Minibinder variants against bacterial regulatory protein RecX

The binder covers a mostly helical surface of RecX, where leucines and aromatic rings lie among charged and polar side chains. All structures and binding outcomes here are computed predictions, with no measured affinities behind them.

Target sequence: MDEFEKFYNKTLRFLSYRPRSEKELRDKLKKKKTSGEIINKIILRLKENNFINDEEFVKWWIEQRTTFKPRSFRLIKMELKQKGVSNDLIEKVIDDLRLTIDDLKSAKKLIQKRLSRYKNLPREKKFQKIARFLSSRGFDYDIIKEIFKSYK

Starting binder, 70 residues: GEEELEREIKKALKLAAKVVKEMKASKDPYKVLKDYAKGLNPLEKIVLAIEVWKKVRLPPEEILAVVYPQ

A model of the two together, with the target as the first chain:
């Protein structure tokens, strides 16, 4: 098995677990000491076969971070930028899908199943637990305060 | 080689397209996926998993659990 075929198969395996950005794949291949020429060849073939597309990756990532694993919009943008996605592409996808990312709605969805864990805690400890958890998911103080205000 | 690998990928893509089409028409897409995955070689499973998350919009975790049970 030649070097191109070996790394191409490894990249397909990586893609089978979830959608990936082009930058994620390039970084993975660089860690394997793959030459730049071979990396470019692999990326070209992946694009030709429609295995990667950064626009589709952004759509998927936002869906994950709003529907299944809610995060604040600020954190979502930060994560996408770390994946090599430009701010222009993020805004294009949001505009194309007519998305309204509502941090309060996301935070409420995220905390919904956890509220029972805090049921018997003193009010100050409830706030500390809620604040720590939501903050780790990128929500700012105004959102955290609003959640706590609506919680008995 | 590159040519042999590309041939295998094109075959896997044709198979995946058939599976995706049947999944979209089914009331139980996970059953369709499970039934097809049983007879697939490793490359076919990989390509199928990629094509399903792209086109059927099911969670990748659930797709992998069906394609690679246990």
């Amino acid at each position: 098995m030649d070097e191109f075929e070996k790394f191409y198969n490894k990249t397909l395996r990586f893609l089978s677990y979830r959608p990936r950005s082009e930058k994620e794949l390039r970084d993975k291949l660089k860690k394997k000491k793959t030459s730049g020429e071979i990396i470019n060849k692999i990326i070209l073939r992946l694009k030709e076969n429609n295995f990667i597309n950064d626009e589709e990756f952004v759509k998927w990532w936002i869906e994950q971070r709003t529907t299944f694993k809610p995060r604040s919009f600020r954190l979502i943008k930060m994560e996408l930028k770390q994946k090599g996605v430009s701010n222009d592409l993020i805004e294009k996808v949001i505009d194309d899908l007519r998305l309204t990312i509502d941090d309060l709605k996301s935070a409420k969805k995220l905390i919904q199943k956890r509220l029972s864990r805090y049921k018997n805690l003193p009010r100050e400890k409830k706030f500390q637990k809620i604040a720590r958890f939501l903050s780790s998911r990128g929500f700012d103080y105004d959102i955290i305060k609003e959640i706590f205000k609506s919680y008995k | 080689g590159e040519e042999e690998l590309e041939r295998e990928i094109k075959k896997a893509l044709k198979l995946a397209a058939k599976v995706v089409k049947e999944m979209k028409a089914s009331k139980d897409p996970y059953k369709v996926l499970k039934d097809y995955a049983k007879g697939l070689n490793p490359l076919e499973k990989i390509v199928l998993a990629i094509e399903v998350w792209k086109k059927v919009r099911l969670p990748p975790e659930e797709i992998l659990a069906v394609v690679y049970p246990q």

Binder helix 1 runs past target Phe4, Tyr8, Lys41, Arg45 and Asn49. Helix 3 covers target Leu12, Leu15, Ser16, Pro19 and Phe51, and helix 4 reaches target Tyr17, Arg18 and Trp60. Each round is compared with the parent sequence, the best design up to that point.

1. I9M scores below the parent sequence and is dropped. Binder Ile9, in helix 1, rests against target Tyr8 and Phe51, whereas the methionine variant cannot be placed reliably. A branched, less flexible side chain may fit these rings better.

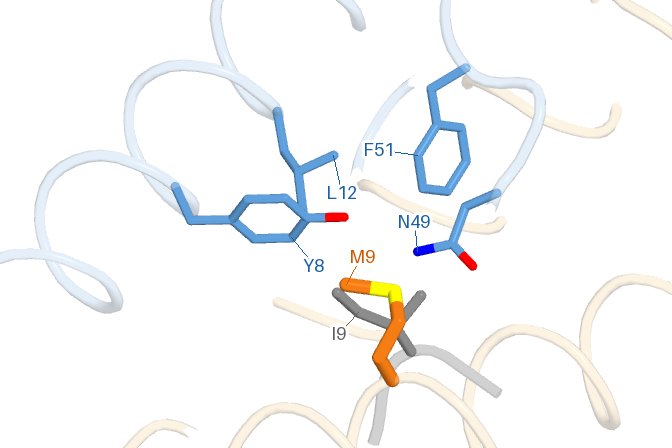
I9M beside target Tyr8, Leu12 and Phe51, with the old side chain gray, the new one orange and target residues blue. Each close-up shows one of several predicted models, with close polar atoms joined by dashes; some don't hold up in repeat predictions, and the text doesn't count them.

2. With R57L, predicted binding is much stronger. In the binder loop after helix 3, Arg57 only grazes target Glu63, while Leu57 settles against target Thr67 and Phe68, a patch that seems to suit a nonpolar partner. The backbone of binder Leu58 also gains a hydrogen bond to target Gln64, though binder Tyr68 loses its bond to target Arg13. R57L is carried forward.

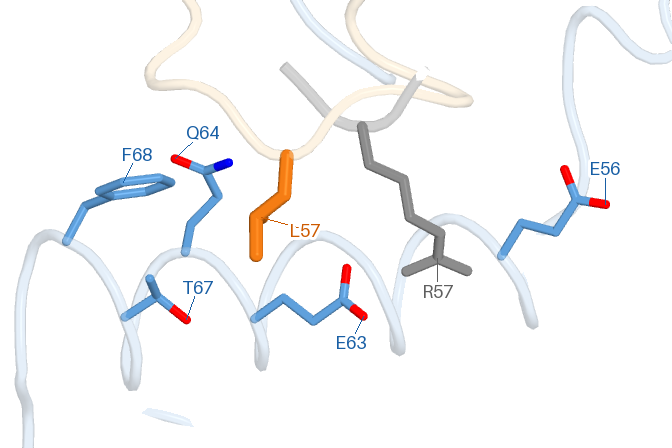
R57L with target Glu63, Gln64, Thr67 and Phe68.

3. L43V with K54Y ranks far lower, and neither is kept. In binder helix 3, Leu43 hardly reaches target Leu12, and Lys54 donates a hydrogen bond to the backbone of target Asn50. The variant has no dependable pose. Losing the lysine's bond could matter, but the two replacements cannot be separated.

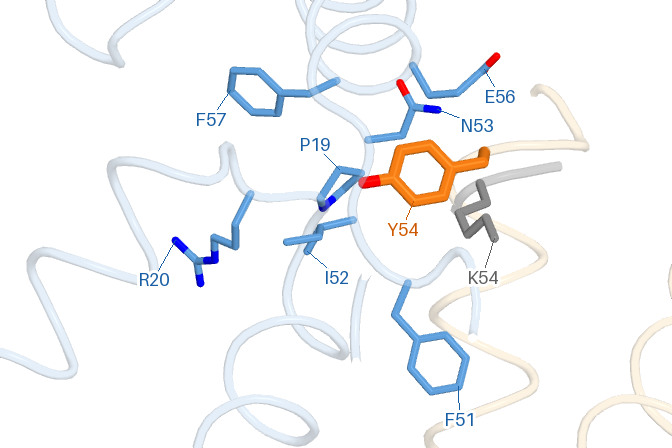
K54Y near target Pro19, Phe51 and Glu56.

4. E2Q with L58Q is expected to be a much weaker binder and is set aside. Binder Glu2 lies against target Phe4 and forms a salt bridge with Lys41, which neutral glutamine cannot reproduce. Binder Leu58 bonds to target Gln64 through its backbone, so its side chain's role is less clear. The modelled complex is too uncertain to tell which replacement matters.

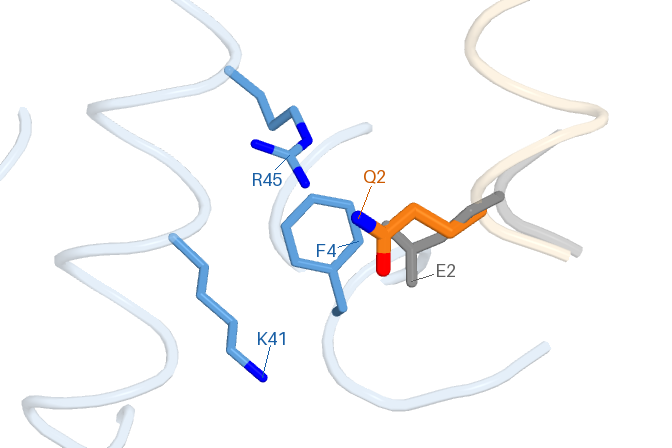
E2Q with target Phe4, Lys41 and Arg45.

5. Predicted affinity is lower for L5A with L64R, so the parent sequence stays. Binder Leu5 lies against target Glu5 and Tyr8, but the smaller alanine makes no lasting contact. Binder Glu2 also loses target Phe4 and Lys41, and binder Ile9 loses Tyr8. In helix 4, Arg64 keeps the leucine's contact with target Tyr17 and adds a hydrogen bond to its backbone. This suggests a loosened helix 1, although neither replacement is tested alone.

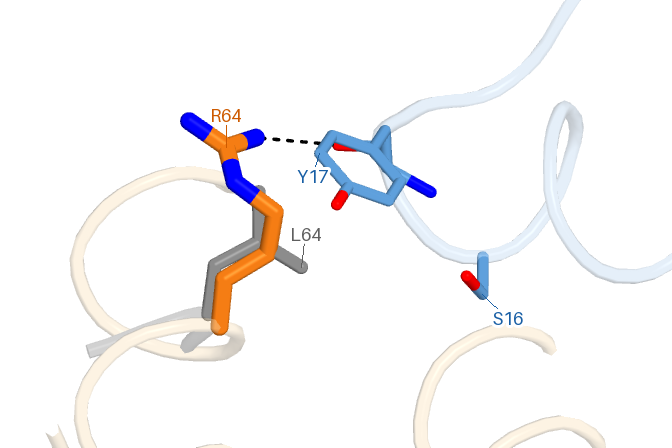
L64R beside target Ser16 and Tyr17.

6. E6M with I50Q scores far below the parent sequence and is discarded. Binder Glu6 makes a salt bridge with target Arg45 and a hydrogen bond to Asn49, while binder Ile50 nestles against target Leu15, Ser16 and Phe51. No trustworthy pose emerges. Removing a charge pair and putting an amide on a nonpolar patch are both plausible costs.

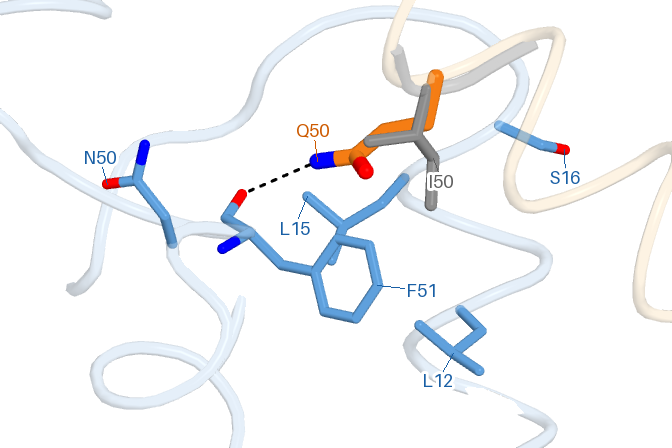
I50Q among target Leu12, Leu15, Ser16 and Phe51.

7. For V47W with L57V, predicted binding is much weaker, and both are dropped. Binder Val47 touches target Phe51, and binder Leu57 touches Thr67 and Phe68. Tryptophan may crowd the first site and valine may fall short of the second, but there is no reliable structure to check this.

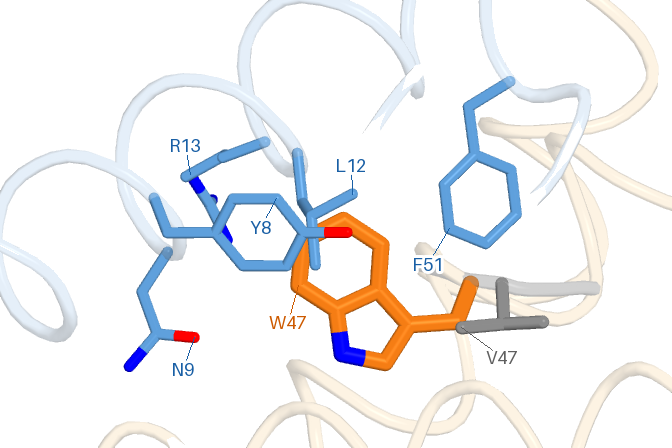
V47W, laid onto the earlier design's pose, with target Tyr8, Leu12 and Phe51.

8. L64S ranks far lower and is not kept. Binder Leu64 leans on the target's Tyr17, and the serine variant finds no convincing placement. In this background, the smaller, polar side chain may leave helix 4 with too little support.

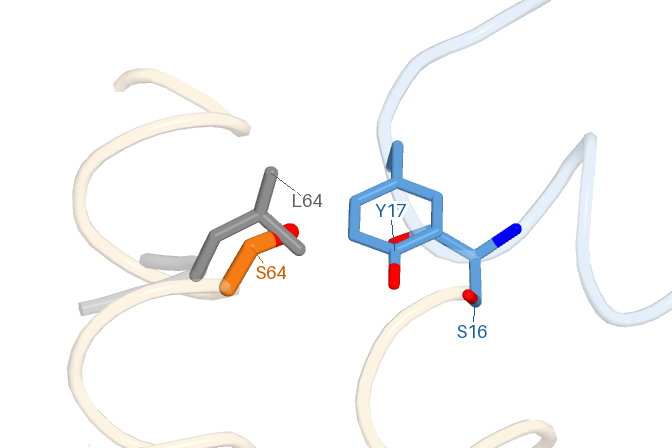
L64S with target Ser16 and Tyr17.

9. W53N with L58I scores above the parent sequence, and both are carried forward. In binder helix 3, Trp53 bonds to the backbone of target Leu15 and covers Arg18 and Pro19. Asn53 keeps the Pro19 contact, hydrogen-bonds to the backbone of target Ser16, and uses its own backbone to bond to target Trp60. Binder Ile58 only skims target Gln64 and Phe68, without the earlier backbone bond, while binder Ile50 gains target Leu12 and binder Pro60 gains Arg18. A smaller residue at 53 may allow closer seating, but the credit belongs to the pair.

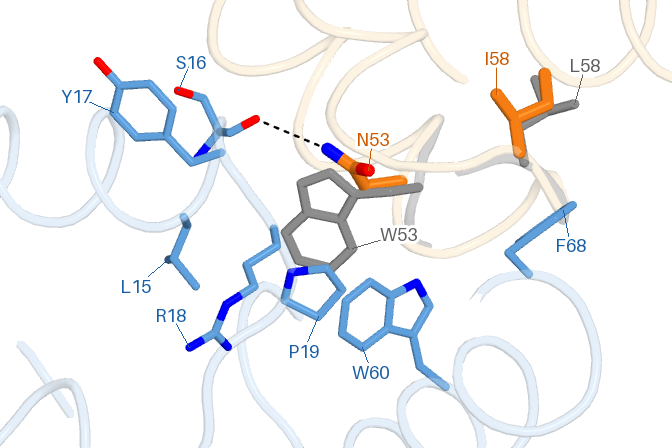
W53N and L58I with target Ser16, Pro19, Trp60 and Phe68.

10. Predicted affinity is far lower with E2D, and the parent sequence stands. Binder Glu2 reaches target Phe4 and Lys41 while sitting near the like charge of target Asp2. Aspartate keeps the charge but is one carbon shorter, and the variant's pose is unresolved. Reach probably matters here as well as charge.

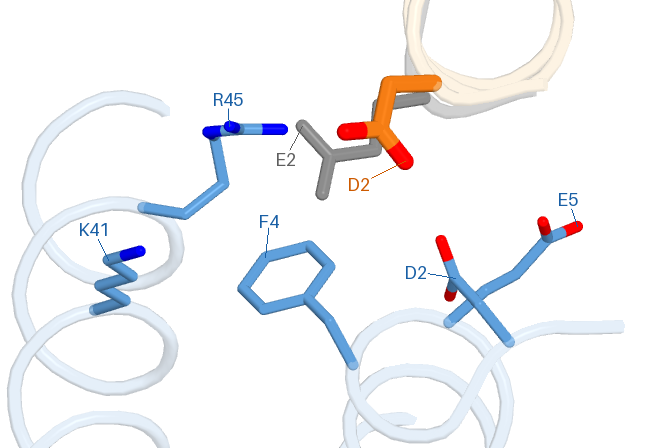
E2D near target Asp2, Phe4, Lys41 and Arg45.

11. I50E with L64I is expected to be a much weaker binder and is dropped. Binder Ile50 sits among target Leu12, Leu15, Ser16 and Phe51, and binder Leu64 meets Tyr17. No credible complex results. Burying a carboxylate at 50 is a likely penalty, though altered branching at 64 may contribute.

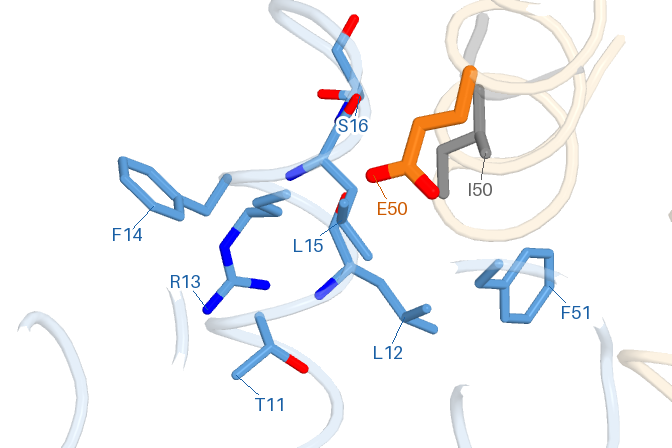
I50E, laid onto the earlier design's pose, with target Leu12, Leu15, Ser16 and Phe51.

12. I50F scores far below the parent sequence, so isoleucine stays. Binder Phe50 retains target Leu15 and Phe51 but loses Leu12 and Ser16. New contacts elsewhere, including a salt bridge from binder Lys54 to target Glu56, do not compensate. The site appears to select for shape as well as nonpolar character.

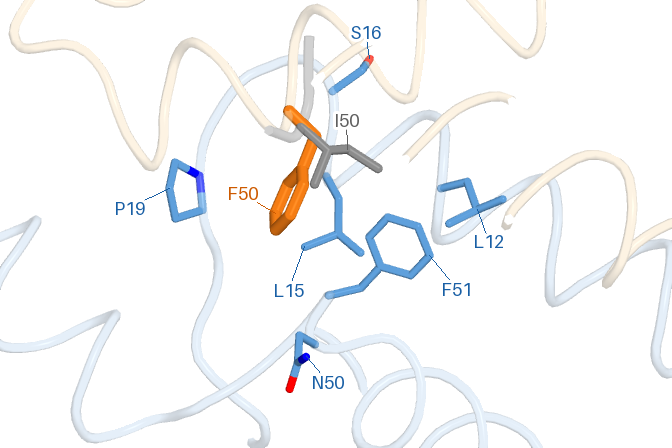
I50F among target Leu12, Leu15, Ser16 and Phe51.

13. N53W with L57R, restoring two starting residues, ranks far lower and is not adopted. Binder Trp53 returns to target Leu15, Arg18 and Pro19, giving up the bonds to Ser16 and Trp60. Binder Arg57 trades target Phe68 for a glancing contact with Glu63, and binder Pro59 loses Phe68 too. This agrees with rounds 2 and 9 without isolating either replacement.

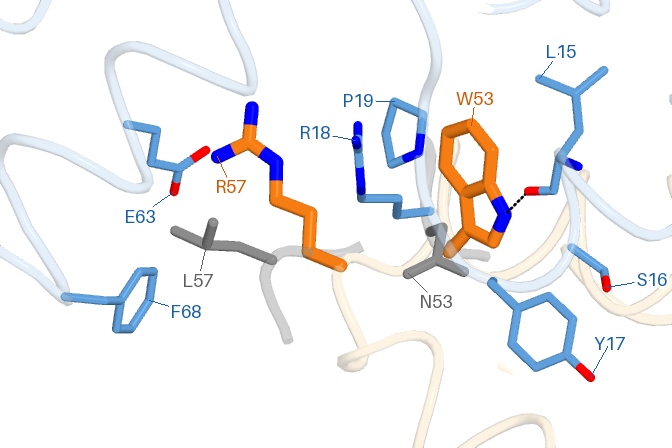
N53W and L57R with target Leu15, Pro19, Glu63 and Phe68.

14. Predicted binding is much weaker for L57R with I58V, leaving the parent sequence unchanged. Binder Leu57 rests on target Phe68, whereas Ile58 has only marginal contacts. The variant cannot be positioned with confidence. Round 2 points to the loss of leucine as the likelier cause.

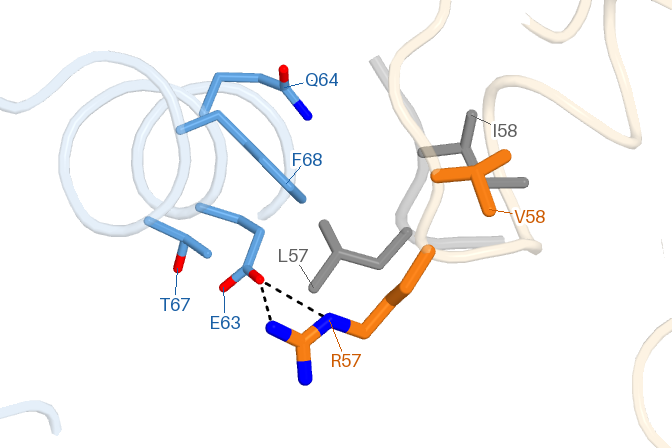
L57R and I58V near target Glu63, Gln64, Thr67 and Phe68.

15. I50M with K54N has far lower predicted affinity and is set aside. Methionine may not match binder Ile50's compact fit between the target leucines and Phe51, and asparagine may be too short for binder Lys54's bond to the target Asn50 backbone. Without a dependable pose, both remain inferences.

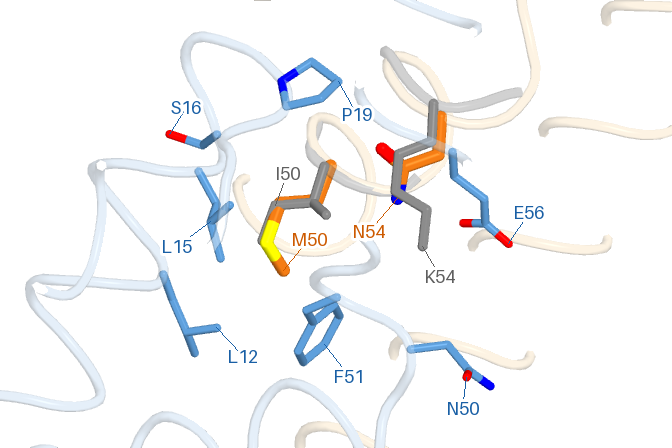
I50M and K54N, laid onto the earlier design's pose, with target Leu12, Leu15, Asn50 and Phe51.

16. G1K with L64S ranks far higher, and both enter the parent sequence. At the binder's N-terminus, lysine merely brushes target Glu5, as glycine does. Binder Ser64 still touches target Tyr17, and binder Tyr68 now lies against target Ser16 and Tyr17, with a hydrogen bond to Ser16. Serine may make room for the tyrosine, yet L64S alone ranks far lower in round 8. Any benefit therefore seems to depend on Lys1, on the replacements at 53 and 58, or on both, and the contacts do not settle which.

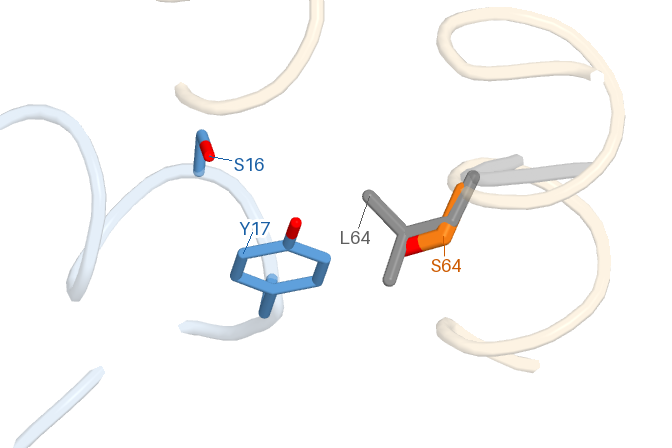
L64S beside target Ser16 and Tyr17.

17. N53D is expected to give a much weaker binder and is dropped. Binder Asn53 hydrogen-bonds to the backbone of target Ser16, and the aspartate variant has no reliable placement. Aspartate is similar in size but lacks the amide donor, so it probably faces a backbone carbonyl with a negative charge.

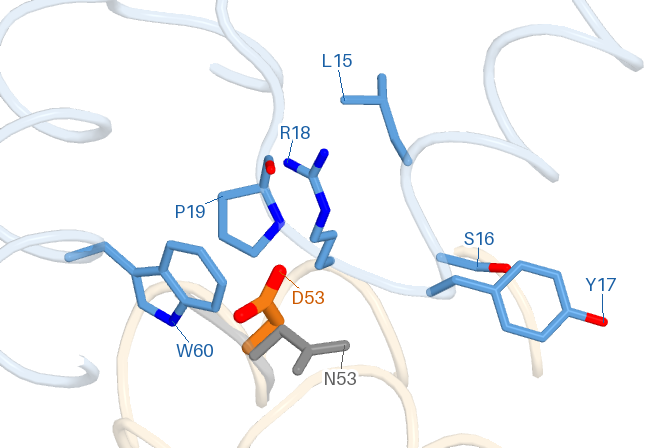
N53D, laid onto the earlier design's pose, with target Ser16, Pro19 and Trp60.

18. Y68F scores about level with the parent sequence, which is retained. Near the binder's C-terminus, Tyr68 contacts target Arg13, Ser16 and Tyr17. Phenylalanine touches only Ser16 and makes no hydrogen bond. The hydroxyl thus seems dispensable, and its bond is unlikely to explain round 16.

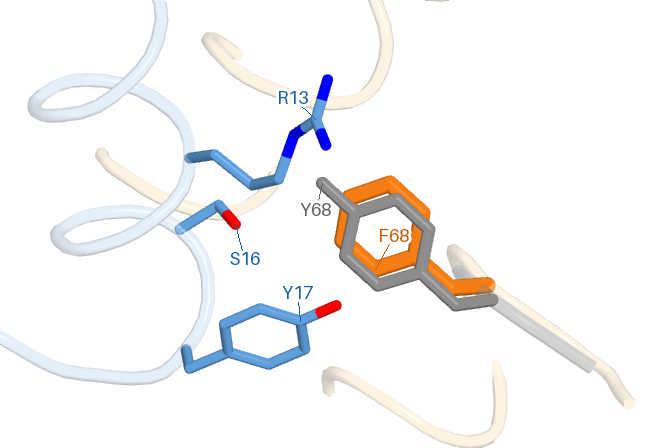
Y68F with target Arg13, Ser16 and Tyr17.

19. With L13F, predicted binding is much weaker, and leucine stays. Either side chain in binder helix 1 touches target Phe51, but the variant loses the salt bridge between binder Glu2 and target Lys41. The larger ring may shift the helix, although the local contacts do not explain so large a drop.

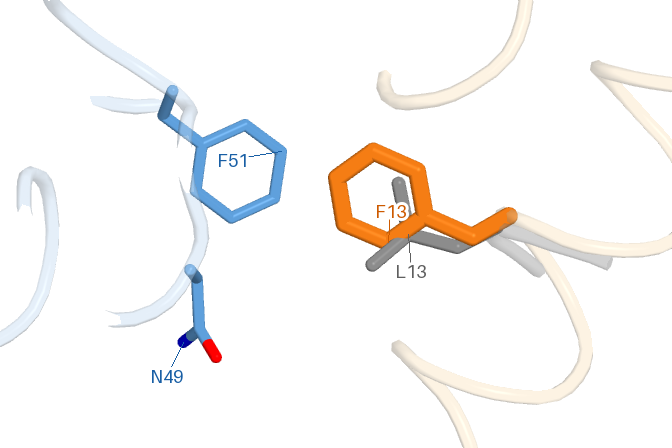
L13F beside target Asn49 and Phe51.

The best design comes from round 16. It carries G1K, W53N, R57L, L58I and L64S, ranks far higher than the start, and has a confidently predicted interface.

Final sequence: KEEELEREIKKALKLAAKVVKEMKASKDPYKVLKDYAKGLNPLEKIVLAIEVNKKVLIPPEEISAVVYPQ

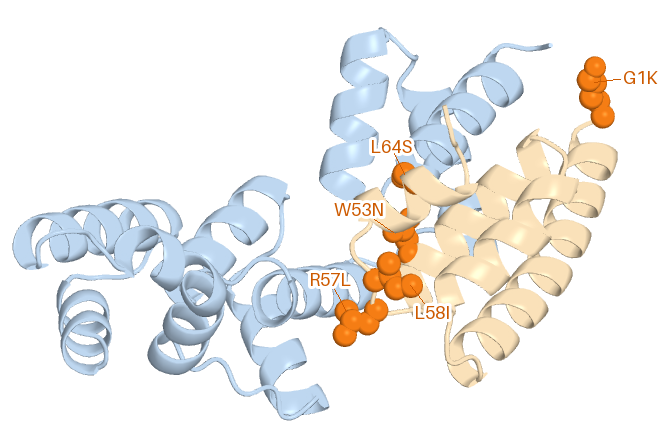
The whole final complex, with the target pale blue, the binder pale orange and the side chains that differ from the start as orange spheres.

The predictions favor a closely fitted aliphatic core over target Tyr8, Leu12, Leu15 and Phe51, supplied by binder Leu5, Ile9, Leu13, Val47 and Ile50. Methionine at 9 and phenylalanine at 13 or 50 each rank lower on their own, as does every paired variant that replaces Ile50. Binder position 57 favors leucine over arginine against target Phe68, the clearest gain from a single replacement.

Around this core, the predictions favor precise polar partners: glutamate at binder position 2 for target Lys41 and Arg45, and asparagine at 53 for the backbone of target Ser16. Aspartate is disfavored at both. Binder Glu6 and Lys54 also look worth keeping, though that evidence comes only from paired replacements. Near target Ser16 and Tyr17, either tyrosine or phenylalanine serves at binder position 68, while serine at 64 is favored only in the design that also has Lys1, Asn53 and Ile58. Overall, the predictions argue against extra bulk or polarity in the core and against shortening the side chains that reach polar partners at its edge.